# Mutating a nanobody against Bacillus subtilis YyaT

The target, the uncharacterized protein YyaT: MNIKRITTEADLHEALKIRRGVFIEEQHVSEADEFDEFDTLQEQCQHILVYHENQPVGTGRARIVGHTAKLERICILKPYRKYGLGKIIVSGLEEIMKEKGLTSYKLHGQTQAAGFYQKLGYQISSQEFMEDGIPHVLMTKEISRNIT

The starting nanobody: DVQLVESGGGLVQPGGSLRLSCAASGRISSIFLMGWFRQAPGKEREFIGAIFWRSGIAYYALSEKGRFTISRDNSKNTLYLQMNSLRPEDTAVYYCAASPFSLSSPNGTFDYWGQGTLVTVSS

Structure prediction before any mutation:
């Protein structure tokens, strides 16, 4: 199992293929709602691929919003959801943004997945709200800059 | 470039413990991820686990049974593999590997590799 920061358009294309399989084909999100202007290699937009047996099987994206890293588009191809890759994706995005000096992190977690993010140090920071017809909460985490 | 040198391999009895070290030098500030692999004679190279270099968060292959622990010491730029309850089937060459933030090796492979250190578990 390996995780890589995406630095090429070819690898970004692989990430978009994974998101199509999960969000569009499995979850029926429209193409126009799934892909957006943050699907770029600009410095404000960071992407990762996670690999199982040398195949890219999961991805995630982080954006810099003010002084906060917003994690989004985290997904894993259905056959590979039993390998604990979600933690690796979140930890990898945090590692990239920590290298950029960010200490504040946020995401919109589906309410049913809040426990997963809580185990990773995120806290619920809002009332429940609906996004794409699914209940969500804002989840936040602060990471010390000088961890040794 | 990053240079990696493993040490600490040797002969150990079944049930014993061993700690491997991997000294990193060169452009170490660019390291994103470091990992441990092994290759037994006649077998494919096997992933053991990896650690995010700055945060120190480690993760392990699903086949790992909790006998191995990955850690790092930032002051010495050194990655460690603590191996406990060793068995004859743990006999292999053990490799340290690293991926920097700026490079993307094909097919999910790591970008830099050490030369390996032999661990032999035998009575």
């Amino acid at each position: 199992m390996n995780i890589k920061r995406i630095t090429t358009e070819a690898d970004l294309h692989e990430a978009l293929k994974i998101r199509r399989g999960v969000f569009i084909e499995e979850q029926h999100v429209s193409e126009a709602d799934e892909f957006d202007e943050f699907d770029t290699l600009q410095e404000q937009c960071q992407h990762i691929l996670v690999y199982h047996e040398n195949q890219p099987v999961g991805t995630g994206r982080a954006r810099i919003v003010g002084h906060t890293a917003k994690l989004e588009r985290i997904c894993i191809l259905k056959p590979y959801r039993k390998y604990g890759l979600g933690k690796i994706i979140v930890s990898g995005l945090e590692e990239i943004m920590k290298e950029k000096g960010l200490t504040s992190y946020k995401l919109h977690g589906q309410t049913q997945a809040a426990g997963f993010y809580q185990k990773l140090g995120y806290q619920i920071s809002s009332q429940e709200f609906m996004e794409d017809g699914i209940p969500h909460v804002l989840m936040t985490k602060e990471i010390s800059r000088n961890i040794t | 470039d990053v240079q990696l040198v493993e040490s600490g391999g040797g002969l150990v009895q079944p049930g014993g413990s061993l700690r491997l070290s991997c000294a990193a030098s060169g452009r170490i500030s660019s390291i994103f991820l470091m990992g441990w692999f092994r290759q037994a004679p006649g077998k494919e190279r096997e992933f053991i686990g990896a650690i995010f270099w700055r945060s120190g968060i480690a993760y392990y292959a699903l086949s790992e049974k909790g006998r191995f622990t990955i850690s790092r010491d930032n002051s010495k730029n050194t990655l460690y593999l603590q191996m406990n309850s060793l068995r004859p089937e743990d006999t292999a060459v053990y490799y340290c590997a690293a991926s920097p933030f700026s490079l993307s090796s094909p097919n999910g492979t790591f970008d830099y590799w050490g030369q390996g250190t032999l661990v032999t578990v035998s009575s």

The site joins the target's N-terminal strand, around Asn2 to Arg5, with a helix bearing Ile88, Ser91, Gly92, Glu95, Ile96 and Glu99. Binder Phe32 in CDR1 and Phe52 in CDR2 span both elements. Binder residues 53 to 55 hydrogen-bond to target Glu95, while CDR3 lies along the strand.

Numbering is sequential along each chain, with no antibody scheme. All structures are predictions, and the outcomes are computed from them, not measured. Each variant is made from and compared with the working design, the best so far.

## p.Arg54Ser and p.Phe101Leu

This pair is predicted to be tolerated, and the starting design stays. In CDR2, Ser54 keeps the backbone hydrogen bond to target Glu95 but loses arginine's packing against Glu95 and Glu99. In CDR3, Leu101 trades contact with target Glu95 and Ile96 for packing against Arg5. Neither large side chain seems essential.

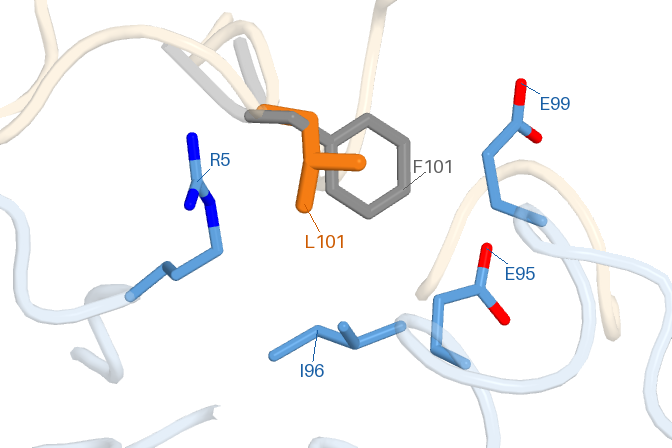
Binder p.Phe101Leu, with the old side chain gray, the new one orange, and target Arg5, Glu95, Ile96 and Glu99 blue. Each close-up shows one of several predicted models, with close polar atoms joined by dashes; some don't hold up in repeat predictions, and the text doesn't count them.

## p.Arg54His and p.Phe110His

The predicted effect is strongly positive, and this becomes the working design. His54 keeps arginine's contacts with target Glu95 and Glu99, while position 110 in CDR3 loses its contact with target Asn2. The pose shifts: binder Phe32 reaches target Arg5, and binder Phe101 bonds backbone to backbone with Arg5 and meets target Thr7. A better fit along the strand may explain the gain, but neither mutation can be credited alone.

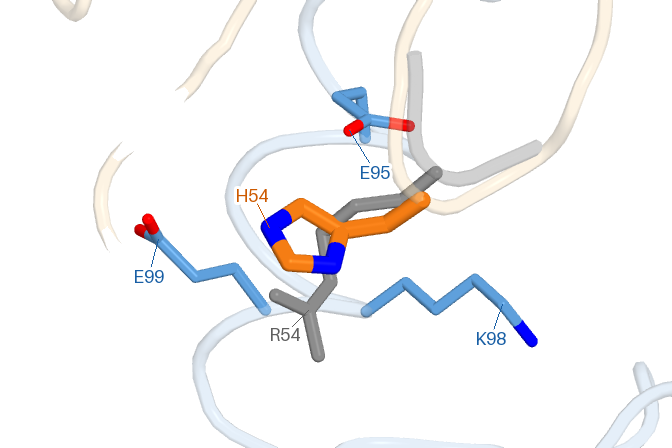
Binder p.Arg54His beside target Glu95, Lys98 and Glu99.

## p.Ser55Val

This variant ranks slightly higher and is carried forward. Valine gives up serine's side-chain hydrogen bond to target Glu95, keeps the backbone one, and rests against Glu94, Glu95 and Lys98. Binder His54 also gains hydrogen bonds to target Glu95 and Lys98. Glutamate and lysine have nonpolar stems, which probably suit valine.

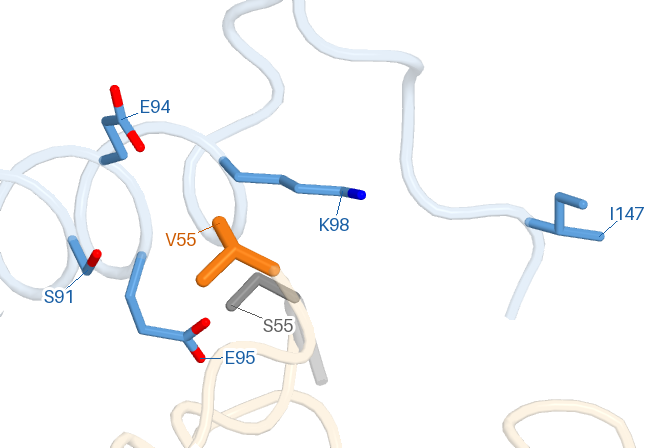
Binder p.Ser55Val with target Ser91, Glu94, Glu95 and Lys98.

## p.Leu33Phe, p.Phe52Leu and p.Ser102Tyr

Together these are predicted to be severely damaging and are dropped. In the working design, Leu33 touches target Ile3, Phe52 bridges Ile3 and the helix, and Ser102 hydrogen-bonds to the strand. The variant cannot be placed reliably, so its contacts cannot show which mutation is responsible.

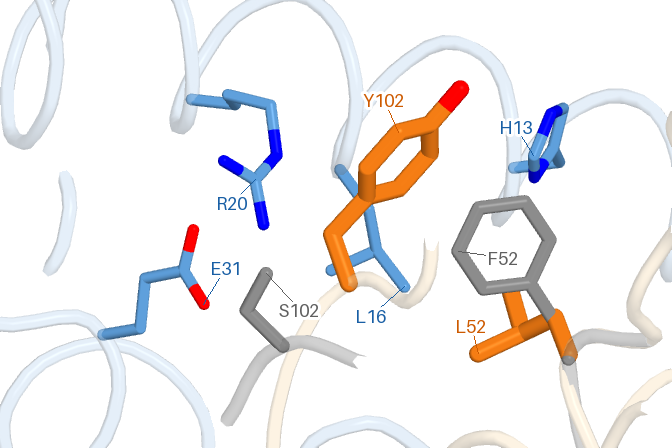
Binder p.Phe52Leu and p.Ser102Tyr, with the old binder laid onto the new pose, near target His13, Leu16, Arg20 and Glu31.

## p.Ser104Arg

The predicted effect is neutral, and serine stays. Ser104 in CDR3 only grazes target Asn2. Arginine reaches target Tyr51, adding packing and a hydrogen bond, but brings its positive charge near target Lys4. These effects may cancel.

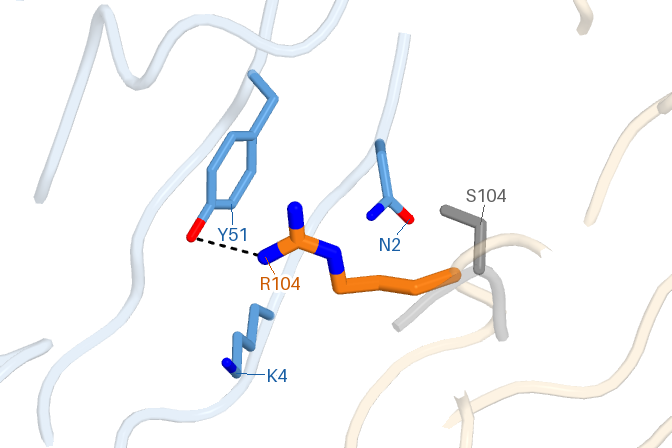
Binder p.Ser104Arg with target Asn2, Lys4 and Tyr51.

## p.Val55Arg

This mutation is computed to be highly unfavorable, so valine remains. Arginine retains valine's contacts and forms a salt bridge with target Glu94, yet sits close to target Lys141. Neighboring binder His54 loses its backbone hydrogen bond to target Lys98. Repulsion and extra bulk plausibly outweigh the salt bridge.

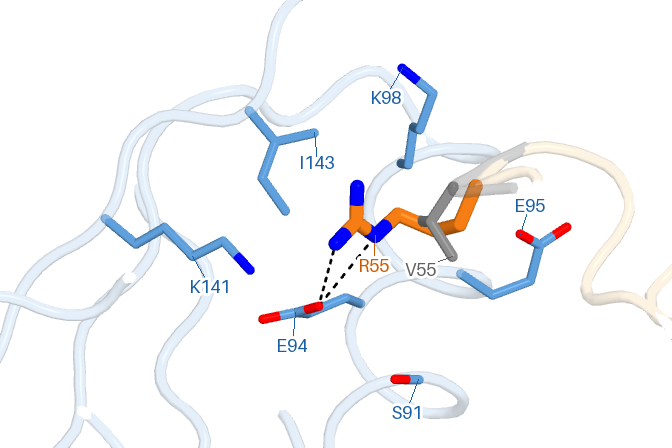
Binder p.Val55Arg among target Glu94, Glu95, Lys98, Lys141 and Ile143.

## p.Phe52Asn, p.Ser102Asp and p.Ser105Asp

The variant ranks far lower and is discarded. It replaces the ring spanning target Ile3 and the helix with a small amide, and adds negative charges to CDR3, where Ser102 bonds to the strand and Ser105 has no stable partner. No dependable pose emerges. Losing the ring is a plausible cause, though it is not isolated.

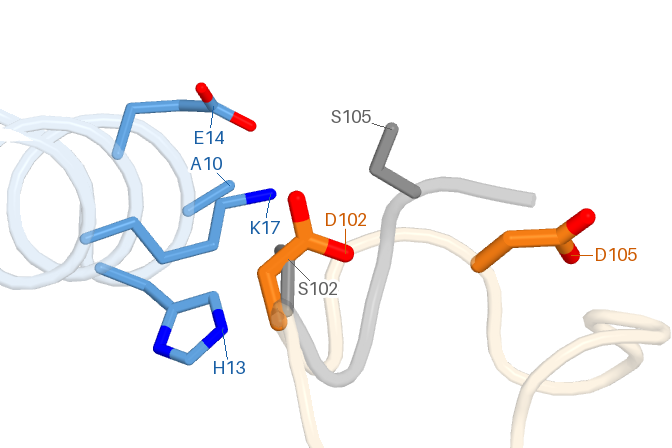
Binder p.Ser102Asp and p.Ser105Asp, with the old binder laid onto the new pose, near target Ala10, His13, Glu14 and Lys17.

## p.Ile57Leu and p.Ser104Asn

These mutations are predicted to be tolerated, without enough gain to be kept. Leu57 in CDR2 retains contact with target Ser91 and adds Lys87, while Asn104 stays at the fringe. Binder His54 exchanges a hydrogen bond to target Glu95 for one to Asn146, suggesting an even trade overall.

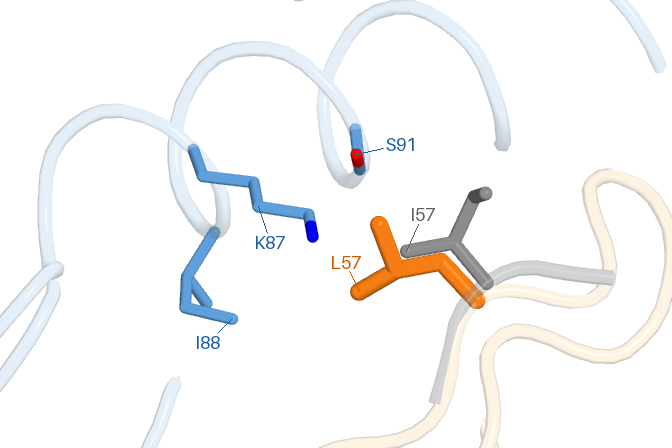
Binder p.Ile57Leu with target Lys87, Ile88 and Ser91.

## p.His54Ser and p.Val55Asn

The predicted effect is strongly negative, and the working design stands. Ser54 preserves histidine's hydrogen bonds but not its packing on the helix. Asn55 bonds to the backbone of target Ser91 but loses valine's packing, and binder Trp53 loses its backbone bond to target Glu95. New polar contacts apparently cannot replace the loop's close fit.

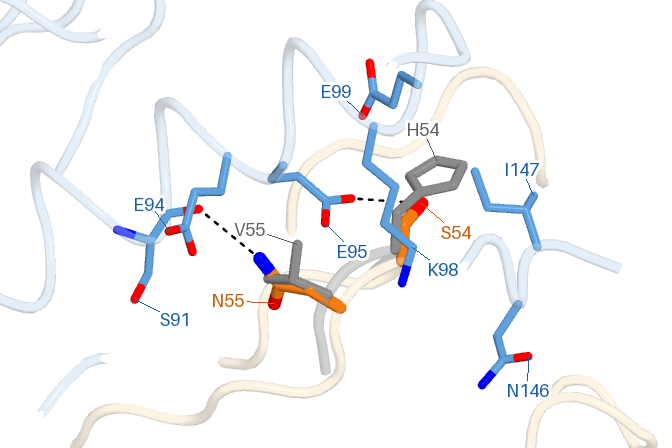
Binder p.His54Ser and p.Val55Asn with target Ser91, Glu94, Glu95, Lys98 and Glu99.

## p.Val55Ala

Alanine ranks lower and is not adopted. Its backbone still bonds to target Glu95, but valine's packing against Glu94, Glu95 and Lys98 disappears, as does the bond from binder Trp53. This single mutation supports the inference that position 55 benefits from more nonpolar surface than a methyl group offers.

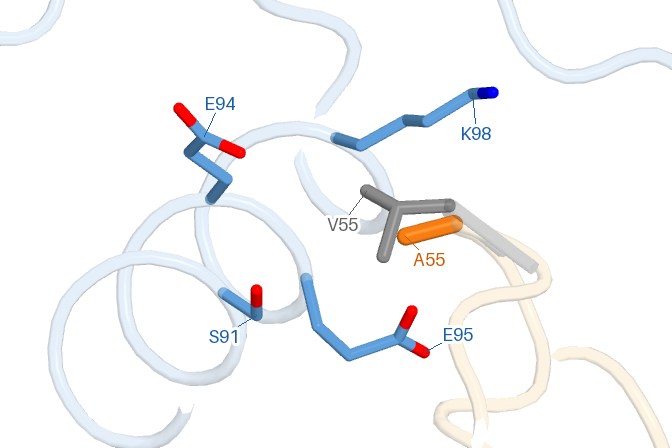
Binder p.Val55Ala facing target Ser91, Glu94, Glu95 and Lys98.

## p.Ser104Asp

The variant ranks about the same, so Ser104 stays. Aspartate, like serine, merely brushes target Asn2. With arginine and asparagine also tolerated, this position appears largely indifferent to charge.

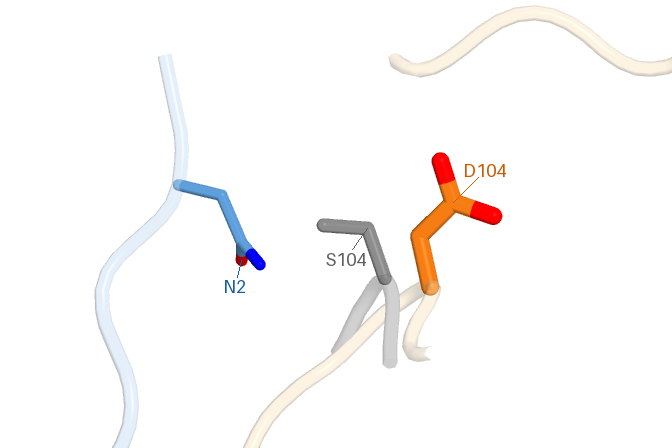
Binder p.Ser104Asp near target Asn2.

## p.His54Gly

Removing this side chain is computed to be neutral, and His54 is retained. Glycine loses histidine's packing and, of its hydrogen bonds, keeps only the backbone bond to target Glu95. The histidine ring thus seems dispensable, which points toward Asn55, or the combination, as the problem in the earlier p.His54Ser and p.Val55Asn pair.

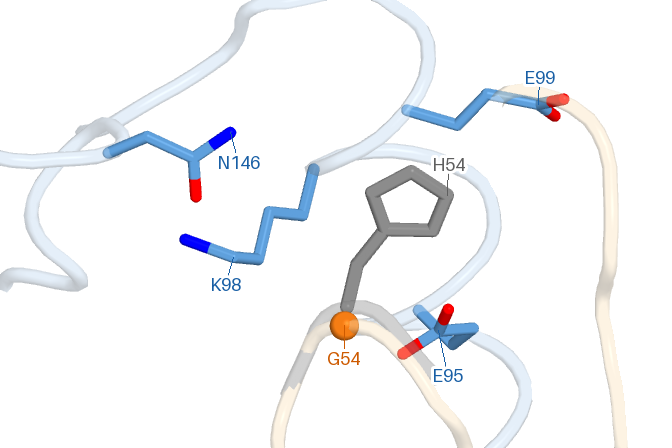
Binder p.His54Gly with target Glu95, Lys98, Glu99 and Asn146.

## p.Val55Ile, p.Ser105Glu and p.Pro106Arg

This combination is predicted to be slightly advantageous, and all three enter the working design. Ile55 keeps valine's contacts and extends to target Ser91, which binder Ile57 no longer touches. CDR3 positions 105 and 106 have no persistent target contact before or after. Isoleucine's extra carbon is a plausible explanation, but indirect effects on CDR3 cannot be excluded.

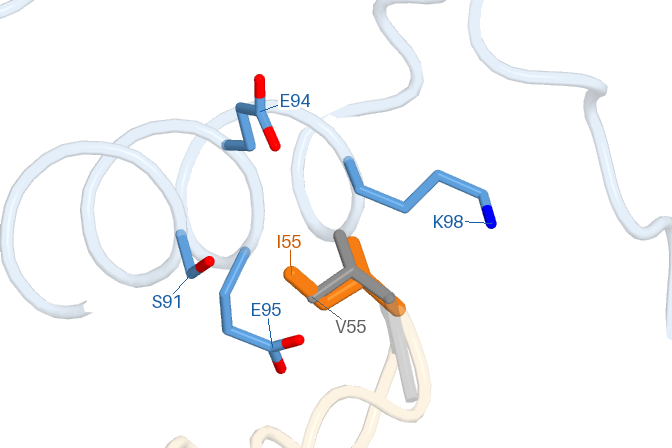
Binder p.Val55Ile against target Ser91, Glu94, Glu95 and Lys98.

## p.Phe32Trp, p.Trp53Arg and p.His54Phe

The set is computed to be unfavorable and is left behind. Trp32 adds contacts with target Lys4 and Ile48 and a hydrogen bond to the Gly92 backbone. Arg53 and Phe54 keep their backbone bonds to target Glu95, though histidine's side-chain bond goes. Meanwhile binder Phe52 loses target Ile3, and binder Ile55 loses target Glu94 and Lys98. The larger rings may gain contacts at their neighbors' expense.

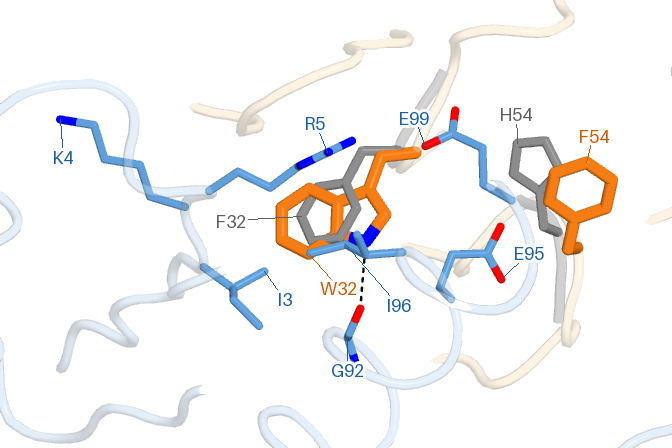
Binder p.Phe32Trp and p.His54Phe with target Ile3, Lys4, Arg5, Gly92, Glu95, Ile96 and Glu99.

## p.Phe52Leu, p.Trp53His and p.Leu103Gln

This variant ranks far lower and is rejected. Beforehand, Phe52 spans strand and helix, Trp53 bonds to target Glu95 through its backbone, and Leu103 only skims the strand. The new pose is too uncertain to interpret. Every variant replacing Phe52 shares this result, although each carries other mutations too.

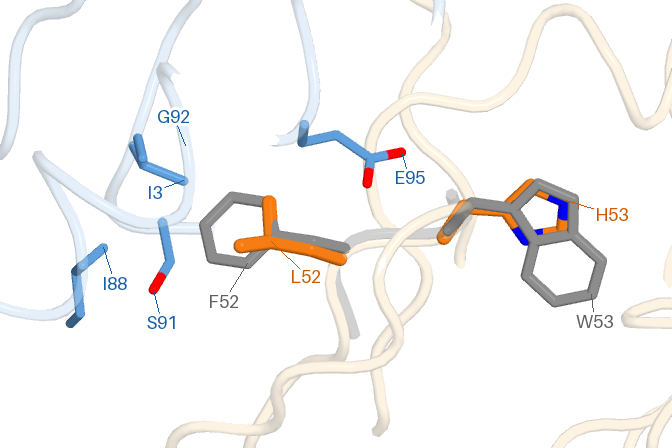
Binder p.Phe52Leu and p.Trp53His with target Ile3, Ile88, Ser91, Gly92 and Glu95.

## p.Ala58Thr

The mutation is predicted to be tolerated but is not kept. Ala58 in CDR2 makes no lasting contact, and threonine only just reaches target Lys87. Binder Ile57 regains target Ser91, with no evident benefit.

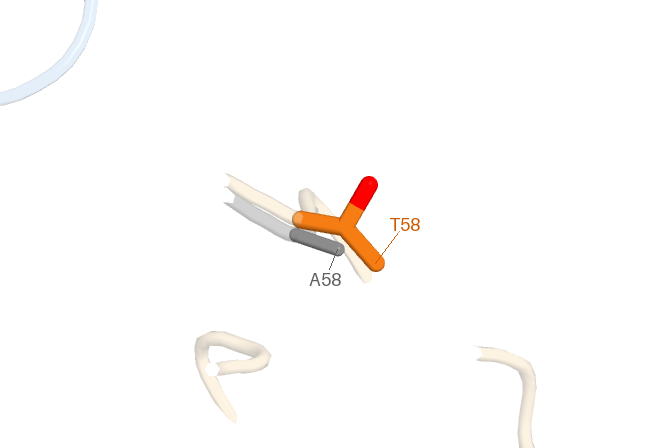
Binder p.Ala58Thr, with no target residue close enough to draw.

## The resulting design

The best design overall: DVQLVESGGGLVQPGGSLRLSCAASGRISSIFLMGWFRQAPGKEREFIGAIFWHIGIAYYALSEKGRFTISRDNSKNTLYLQMNSLRPEDTAVYYCAASPFSLSERNGTHDYWGQGTLVTVSS

It carries p.Arg54His, p.Ser55Ile, p.Ser105Glu, p.Pro106Arg and p.Phe110His. It ranks far higher than the start, and its interface is predicted with confidence.

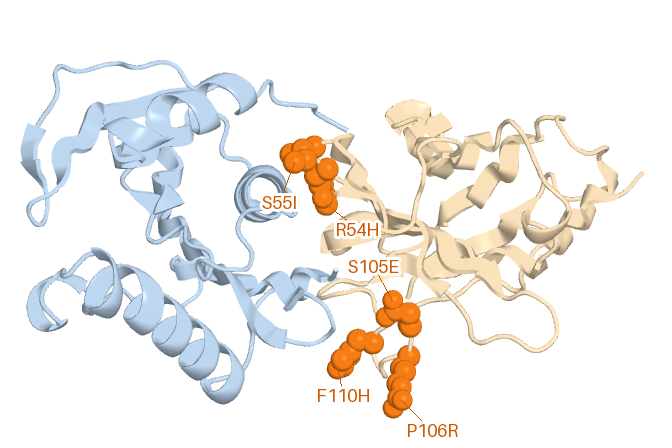
The final complex, with the target pale blue, the binder pale orange, and side chains that differ from the start as orange spheres.

## What YyaT wants from a binder

The predictions favor phenylalanine at binder positions 32 and 52, covering target Ile3 and the helix around Gly92, where the absent side chain probably leaves room for rings. Binder Leu33, Tyr59 and Leu62 extend this nonpolar contact, and the backbone of binder Phe101 pairs with target Arg5.

They also favor a CDR2 backbone that hydrogen-bonds to target Glu95 from positions 53 to 55. Position 54 accepts even glycine, whereas 55 does best with a branched, nonpolar valine or isoleucine against target Glu94, Glu95 and Lys98. Binder positions 57, 58 and 104 tolerate the substitutions tried without gain.

The models argue against alanine or arginine at 55. With less certainty, because the mutations come in groups, they also disfavor asparagine there, enlarging Phe32 and replacing Phe52.